Designing an antibody Fv against Diphthamide biosynthesis protein 3

Target, Diphthamide biosynthesis protein 3: MSYDDVEIEDMEWNEELQAYTYPCPCGDLFQITKDDLKLGEEIARCPSCSLYITVIYNIEDFSDHNRNNKPLQPSNPQSLTVA

Starting antibody: VH: QVQLVQSGAEVKKPGSSVKVSCKASGGSLSRSQVSWVRQAPGQGLEWMGWILPIFGITNYAQKFQGRVIITADESSNTAYMELNSLKSEDTAVYYCAKTPDFYPGKKGHGYTLAFPIWGQGTMVTVSS VL: DIVLTQTPLSLPVSLGDQASISCRSSQSVYNSQRGYLFHWYLQKPGQSPKLLIYKVSNRESGVPDRFSGSGSGTDFTLKISRVEAEDLGVYFCSQSGDNARITFGAGTKLELK

This is the structural model for those sequences.
């Protein structure tokens, strides 16, 4: 069940998990790995409940030519405020 | 200020069930976690489970898995805890407690799982 | 489950004394994203528990500054700088950092000598 749409810049990198994390209202963390982001995955799931968030990010920031765990710079802000 | 008001004391026989209600006023339960915590006479606090009312998602302590059912009715702004197959060891005061509200896009106090708001408690006595 | 061990279980005091209550967890409740999700409650006779301290050291609104919390790792402490009559009751530590599971210590009864 969807909880929110979250900009990846509002998530926190967790070195131990190798994942971006965001707090879940259940008390755990939504998680999405760098590898999943490279594959175009947008869903960060909570390991303790059925909630998830949709991660808003620029997939080019995770392409092979960039090879970063997070964006190096906000070169092209996503225009998610169309609404 | 949000207040939680629970249903009245109950006396039950072993093997029966009890359903305790927890009605919120001065605010909604929807955007909070509601936990149920019990306290046997002269004993400490024991967490039973929680519900996220807006989503209907529950998590139960393993000790109570299969015996406890936690629900919420958003239209009446009320959470419920049902405990089945009652035993004398289930004699306790049952509390509901809630977190502050959580809001998407912010890491507010609702994510700390600390409970600033408690109901008054409901005594359930299980005796032959 | 994480077990919280409170010491002492009974703490007799005179009014005006400093009081110190310890709580030890069986394993770390630390989360690098959220810190220590470790809290203190007071339950006065005949009342529901009342939140005093959340996340180790943050006083809940309306809690006097004579209450302070500290700790890290597995060891946490609640201190009352000058005990008043309204502070008597049972103090519980609590953790909420273990995979959406919540546990409580057994309680420390703060009582007059």
């Amino acid at each position: 069940m969807s909880y929110d749409d979250v900009e990846i810049e509002d998530m926190e990198w967790n070195e131990e998990l190798q994942a971006y994390t965001y707090p879940c209202p259940c008390g755990d963390l939504f998680q999405i790995t760098k590898d999943d982001l490279k594959l175009g995955e947008e869903i960060a799931r909570c390991p303790s409940c059925s909630l998830y968030i949709t991660v808003i990010y620029n997939i080019e920031d995770f392409s092979d030519h960039n090879r970063n765990n997070k964006p190096l710079q906000p070169s092209n802000p996503q225009s998610l405020t169309v609404a | 200020q949000v207040q939680l008001v629970q249903s009245g004391a109950e006396v039950k026989k072993p093997g029966s069930s009890v359903k305790v209600s927890c009605k919120a006023s001065g605010g909604s339960l929807s955007r909070s976690q509601v936990s149920w915590v019990r306290q046997a006479p002269g004993q400490g606090l024991e967490w039973m489970g929680w519900i996220l009312p807006i989503f209907g998602i529950t998590n139960y302590a393993q000790k109570f898995q299969g015996r406890v059912i936690i629900t919420a009715d958003e239209s009446s702004n009320t959470a419920y805890m049902e405990l089945n197959s009652l035993k004398s060891e289930d004699t306790a005061v049952y509390y509901c407690a809630k977190t502050p509200d959580f809001y998407p896009g912010k890491k507010g106090h609702g994510y700390t799982l600390a409970f600033p708001i408690w109901g008054q408690g409901t005594m359930v006595t299980v005796s032959s | 489950d994480i077990v919280l061990t409170q010491t002492p279980l009974s703490l007799p005091v005179s009014l005006g004394d400093q009081a110190s209550i310890s709580c030890r967890s069986s394993q770390s409740v630390y989360n690098s994203q959220r810190g220590y999700l470790f809290h203190w409650y007071l339950q006065k006779p005949g009342q529901s528990p009342k939140l005093l301290i959340y996340k180790v050291s943050n006083r809940e609104s309306g809690v006097p500054d004579r209450f302070s919390g500290s700790g890290s790792g597995t060891d946490f402490t609640l201190k009352i700088s000058r005990v008043e009559a309204e502070d008597l009751g049972v103090y519980f530590c609590s953790q909420s950092g273990d995979n959406a599971r919540i546990t409580f210590g057994a309680g420390t009864k703060l009582e007059l000598k």

The site centers on the target's Pro25-Cys26 turn and its flanking strands, which carry Thr21 to Cys24 and Gly27 to Leu29. Met1, Tyr3 and Leu51 offer a largely hydrophobic patch, while Asp10, Glu12 and Asn14 form a polar edge. Antibody residues are labelled VH or VL and numbered sequentially along each chain; unlabelled residues belong to the target. All structures and binding outcomes here are computed, so read them as predictions rather than measurements.

VL Gln33 rests against Glu12 and Leu29. What happens with glutamate in its place?

Result: Computed binding goes up, and this design becomes the current lead. The glutamate packs against Glu12 and Pro23 and hydrogen bonds to Thr21, while the VH Tyr103 backbone gains a bond to Tyr3. These bonds may outweigh the cost of placing an acid near Glu12.

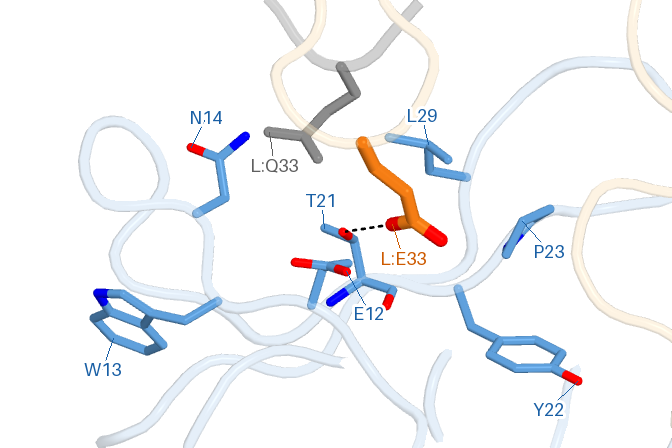
Glutamate (orange) in place of VL Gln33 (gray), with target residues including Glu12, Thr21 and Pro23 in blue. Throughout, dashed lines are the polar contacts of just the one model drawn; some don't hold up in repeat predictions, and the text doesn't count them.

VH Lys107 bonds to the Asp10 backbone, forms a salt bridge with Glu12 and touches Tyr22 and Pro23. VH Tyr111 bonds to Tyr3 and covers Pro23 to Pro25. VL Arg34 bonds to the Gly27 backbone and touches Asp28 and Leu29. How does a design fare with arginine, leucine and tyrosine in their respective places?

Result: It is superior by the score, and all three mutations carry forward. VH Arg107 keeps the same partners, though without the salt bridge here, and VH Leu111 touches only Pro25. VL Tyr34 lies against Pro23 and Gly27 and bonds to the Cys24 backbone. Aromatic rings pack well on proline, but no single mutation can be credited.

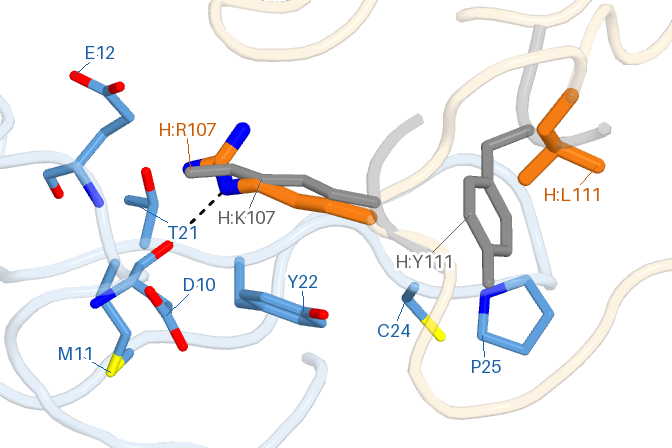
Arginine in place of VH Lys107 and leucine in place of VH Tyr111, near Asp10, Glu12, Tyr22 and Pro25.

What follows from alanine in place of VH Leu111, which touches Pro25?

Result: Computed binding is about the same, and the current lead stays. Alanine makes no lasting contact, and VH Arg107 loses its packing against Glu12. The leucine's contact with Pro25 seems to contribute little.

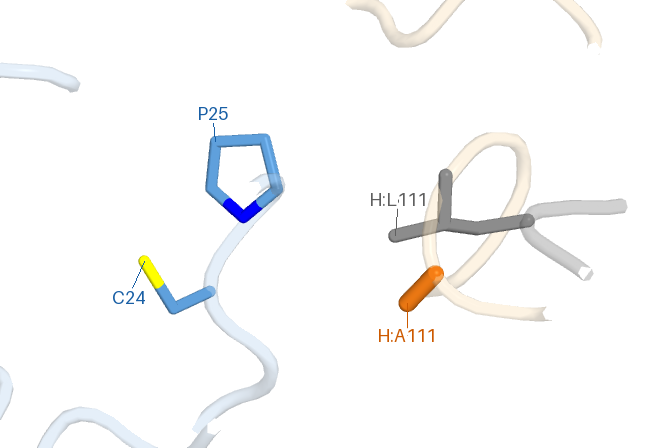
Alanine in place of VH Leu111, with Cys24 and Pro25.

VH Phe55 touches Met1, Tyr3 and Leu51. VL Glu33 bonds to Thr21 amid Glu12, Tyr22, Pro23 and Leu29, and VL Tyr34 engages Pro23, Cys24 and Gly27. What if methionine, isoleucine and threonine take their respective places?

Result: The design is far inferior by the score. It has no reliably modeled placement, so new contacts cannot be read. Losing two rings and the glutamate's hydrogen bonding is a plausible cause.

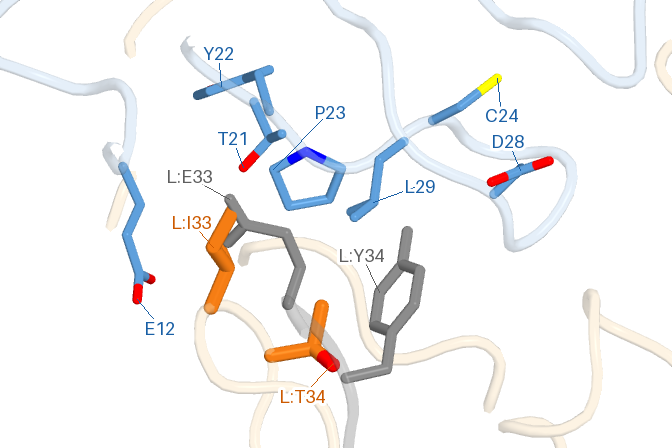
Isoleucine in place of VL Glu33 and threonine in place of VL Tyr34, near Thr21, Pro23 and Cys24.

VH Leu52 touches Cys26, the VH Tyr103 backbone bonds to Tyr3, and VL Ser32 bonds to Asn14. What is the effect of glycine, glutamine and glutamate in their respective places?

Result: Computed binding goes down sharply, and the complex cannot be modeled with confidence. Glycine may leave a gap beside Cys26, and glutamate adds negative charge near an acidic target, but these effects cannot be separated.

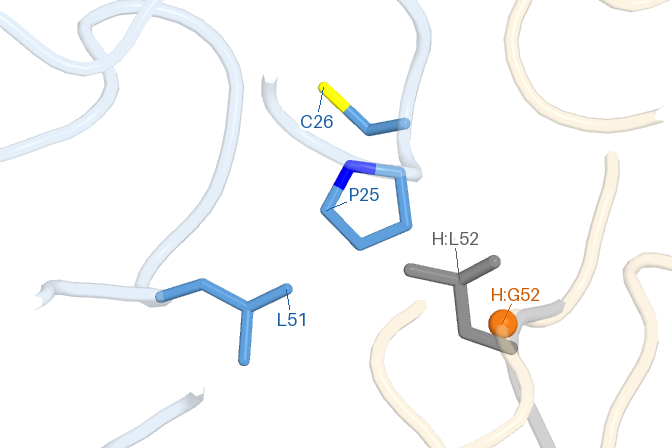
Glycine in place of VH Leu52, laid onto the earlier design's pose beside Pro25, Cys26 and Leu51.

How about valine in place of VH Leu52, which touches Cys26, with histidine in place of VH Leu113, which touches Gly27?

Result: The pair is computed to be unfavorable. Histidine reaches Pro25 and Gly27, and VH Ile57 gains Cys49, but valine has no stable contact and VL Glu33 loses its packing against Thr21. Valine may be too short to reach the turn, though histidine could share the blame.

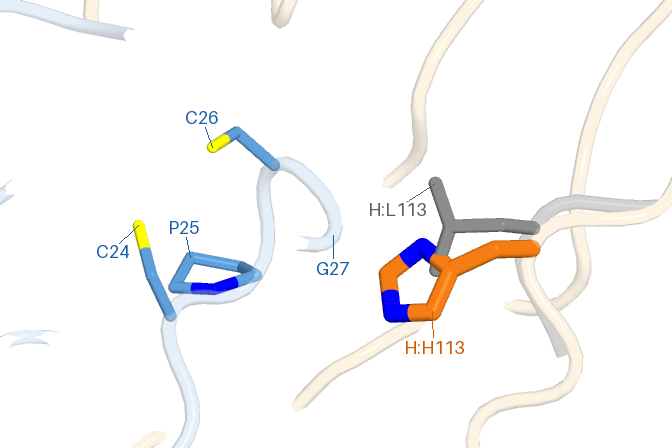
Histidine in place of VH Leu113, beside Cys24 through Gly27.

What does isoleucine do in place of VH Phe55, whose ring meets Met1, Tyr3 and Leu51?

Result: This mutation alone is computed to be strongly unfavorable, leaving no dependable binding arrangement. Isoleucine is also hydrophobic, so the patch probably needs the reach and flat face of a ring.

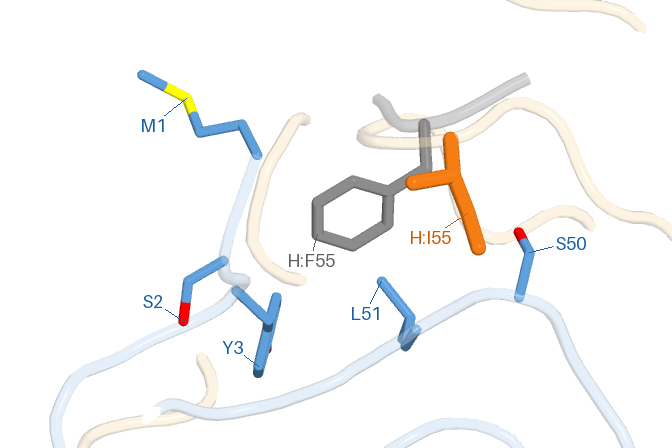
Isoleucine in place of VH Phe55, with Met1, Tyr3 and Leu51.

What about tyrosine in place of VH Phe55 on that same patch, with arginine in place of VL Ser96, which has no consistent target contact?

Result: Computed binding goes up markedly, making this the current lead. Tyrosine keeps the ring's partners. VL Arg96 bonds to the Cys26 backbone and lies against Gly27, which VL Leu37 now also touches, while VH Arg107 loses its packing against Glu12. Arginine's long reach to the turn is a likely contributor, although neither mutation is tested alone.

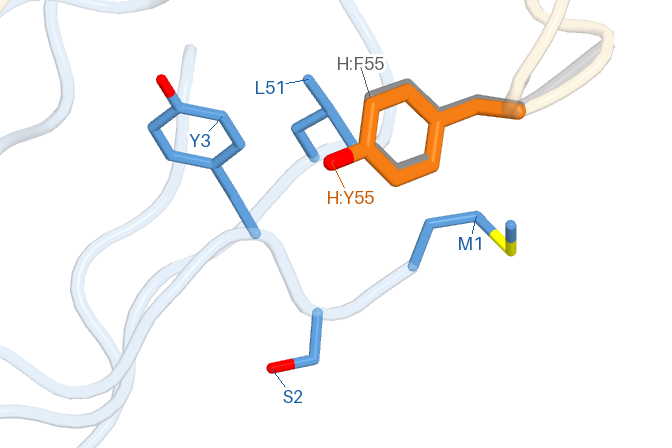
Tyrosine in place of VH Phe55, with Met1, Tyr3 and Leu51.

VL Asn31 bonds to the Gly27 backbone, and VL Asn99 only grazes Pro47 and Ser48. How does tyrosine in place of each fare?

Result: The design is inferior by the score. VL Tyr31 bonds to the Asp28 backbone and touches Asp28 and Leu29, while VL Tyr99 rests on Pro47 and Ser48, its backbone bonding to Ser48. The added packing apparently fails to repay lost hydrogen bonds to Gly27, Asn14 and Thr21.

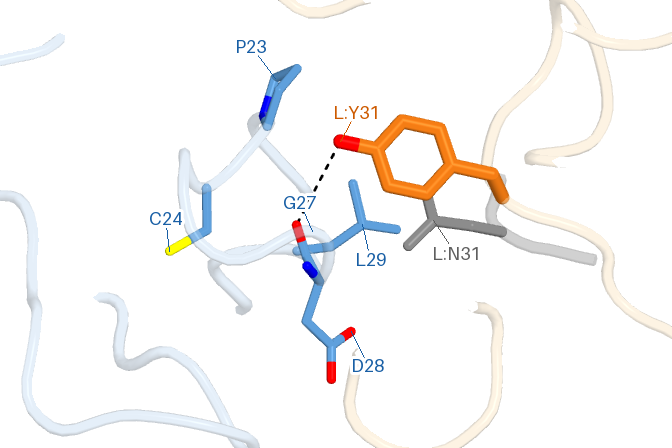
Tyrosine in place of VL Asn31, near Gly27, Asp28 and Leu29.

VH Tyr55 covers Met1, Tyr3 and Leu51, and VH Pro104 touches Tyr3 and Asp4. What happens with isoleucine and asparagine in their respective places?

Result: Computed binding goes down steeply, with no trustworthy model of the contacts. Isoleucine at VH position 55 has a similar effect alone, so losing the ring may be explanation enough. The asparagine's effect is unknown.

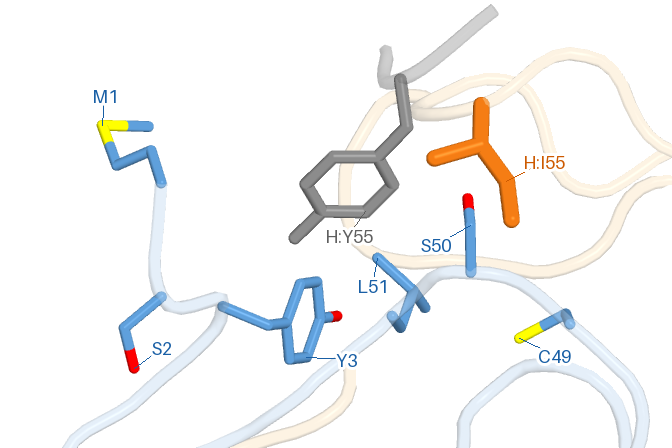
Isoleucine in place of VH Tyr55, with Met1, Tyr3 and Leu51.

VH Tyr55 sits on the hydrophobic patch, and VL Tyr34 touches Pro23 and Gly27 while bonding to the Cys24 backbone. What if phenylalanine and leucine take their respective places?

Result: By the score, this design is inferior. Both residues keep their packing partners, but leucine cannot make the Cys24 bond. That loss is a likely cause, though the hydroxyl of VH Tyr55 may also matter.

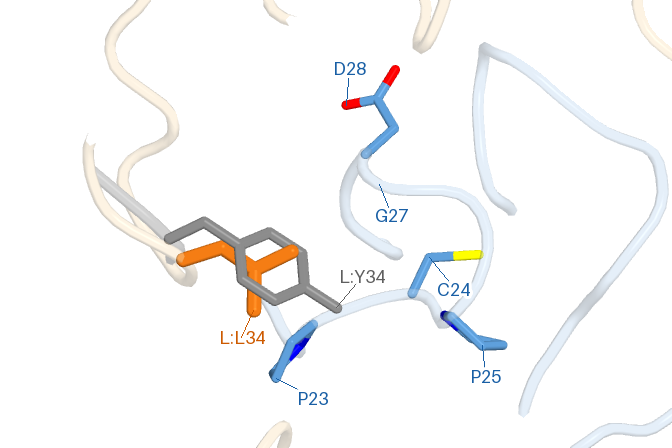
Leucine in place of VL Tyr34, near Pro23, Cys24 and Gly27.

What comes of glutamine in place of VL Asn31, a hydrogen bond partner of the Gly27 backbone?

Result: Computed binding goes down. Glutamine only brushes Gly27 and Asp28, suggesting that the longer amide fits poorly. Bonds to Glu12 and Asp28 appear elsewhere, but VH Tyr55, VH Arg107 and VL Leu37 lose their packing against Tyr3, Pro23 and Gly27, respectively.

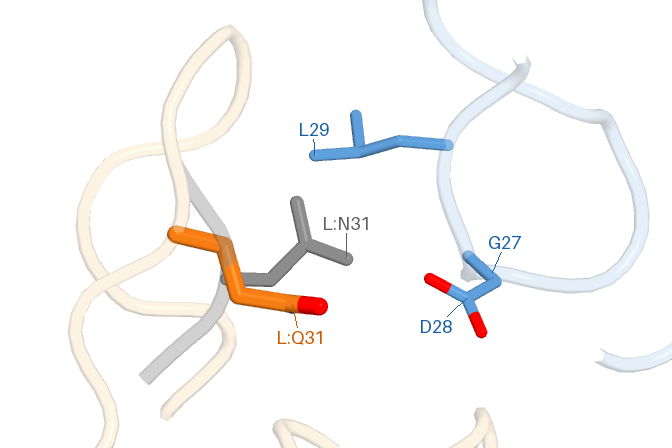
Glutamine in place of VL Asn31, with Gly27, Asp28 and Leu29.

VH Leu113 lies against Gly27. How does arginine fare in its place?

Result: The mutation is computed to be unfavorable. Arginine finds no steady partner, and VL Asn31 and VL Leu37 lose their hold on Gly27, although VH Leu111 and VL Ala100 now touch it. The long, charged side chain probably disturbs the fit around the turn.

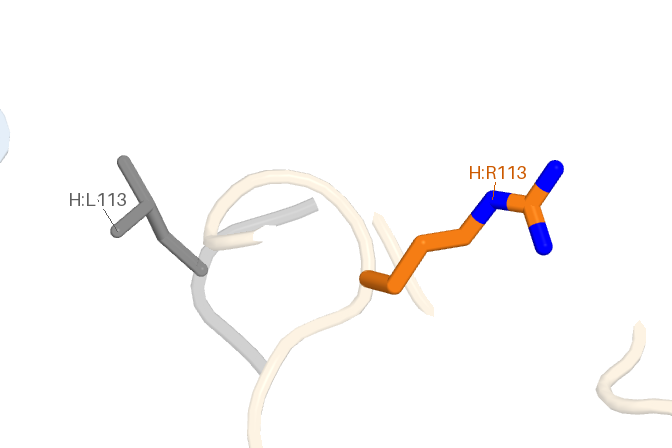
Arginine in place of VH Leu113, with the old binder laid onto the new pose and no target residue near enough to draw.

What does tyrosine in place of VL Asn31, which bonds to the Gly27 backbone, do on its own?

Result: It is inferior to the current lead by the score. Tyrosine bonds to Asp28 and touches Asp28 and Leu29, but the Gly27 bond goes, as does the VL Leu37 contact there. The ring may be too bulky for a close fit at Gly27, which could also explain the earlier double tyrosine design.

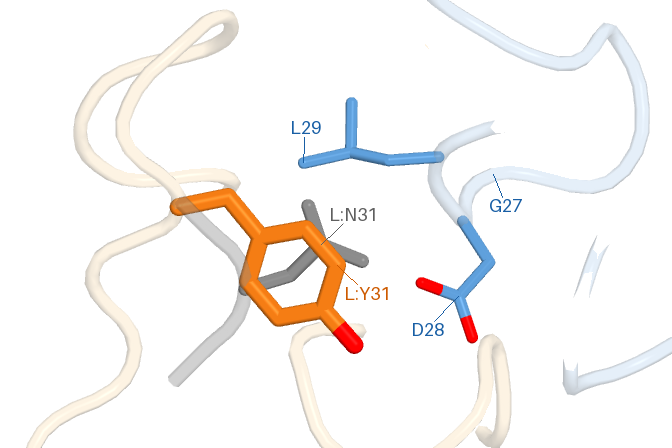
Tyrosine in place of VL Asn31, with Gly27, Asp28 and Leu29.

VL Tyr34 rests on Pro23 and Gly27 and bonds to the Cys24 backbone. What happens with tryptophan in its place?

Result: Computed binding is essentially unchanged, so the current lead keeps tyrosine. Tryptophan preserves those contacts, touches Asp28 and bonds to its backbone, while VL Asn31 switches its bond from Gly27 to Asp28. Either hydrogen bonding ring seems to serve, and the Gly27 bond appears replaceable in this setting.

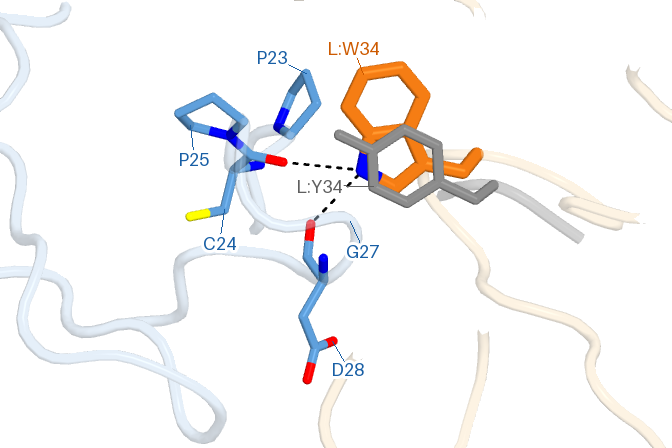
Tryptophan in place of VL Tyr34, near Pro23, Cys24, Gly27 and Asp28.

The best design overall is the one that introduces VH Tyr55 and VL Arg96, on top of VL Glu33, VH Arg107, VH Leu111 and VL Tyr34. It is far superior to the start by the score, and its interface is confidently modeled.

Final antibody: VH: QVQLVQSGAEVKKPGSSVKVSCKASGGSLSRSQVSWVRQAPGQGLEWMGWILPIYGITNYAQKFQGRVIITADESSNTAYMELNSLKSEDTAVYYCAKTPDFYPGKRGHGLTLAFPIWGQGTMVTVSS VL: DIVLTQTPLSLPVSLGDQASISCRSSQSVYNSEYGYLFHWYLQKPGQSPKLLIYKVSNRESGVPDRFSGSGSGTDFTLKISRVEAEDLGVYFCSQRGDNARITFGAGTKLELK

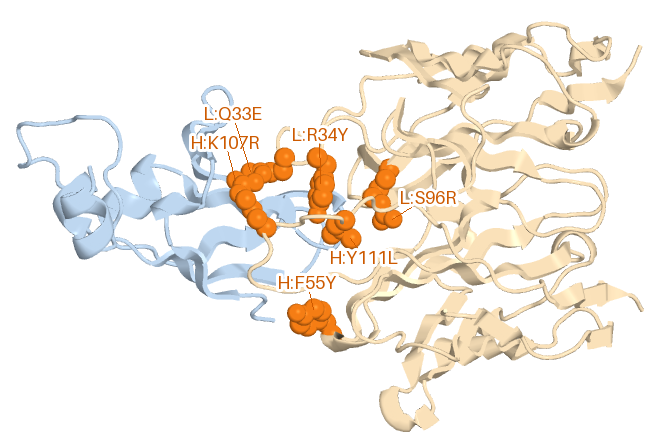
The whole final complex, with the target pale blue, the antibody pale orange and side chains that differ from the start as orange spheres.

The predictions favor a binder that closely surrounds Cys24 to Gly27 and hydrogen bonds to their backbone. That means tyrosine or tryptophan at VL 34, the short amide of VL Asn31 and probably the long reach of VL Arg96, with VH Leu52 and VH Leu113 supplying nonpolar packing. The Met1, Tyr3 and Leu51 patch calls for an aromatic ring at VH 55. Toward the polar edge, VL Glu33 bonds to Thr21, and VH Arg107 engages Asp10 and, in the final model, forms a salt bridge with Glu12. VH 111 tolerates a small side chain.

The predictions disfavor losing the ring at VH 55, enlarging VL Asn31 or placing arginine at VH 113. Shortening VH Leu52 and removing the ring at VL 34 also look costly, though both are seen only alongside other mutations. Extra contacts with Asp28 and Leu29 do not by themselves raise computed binding.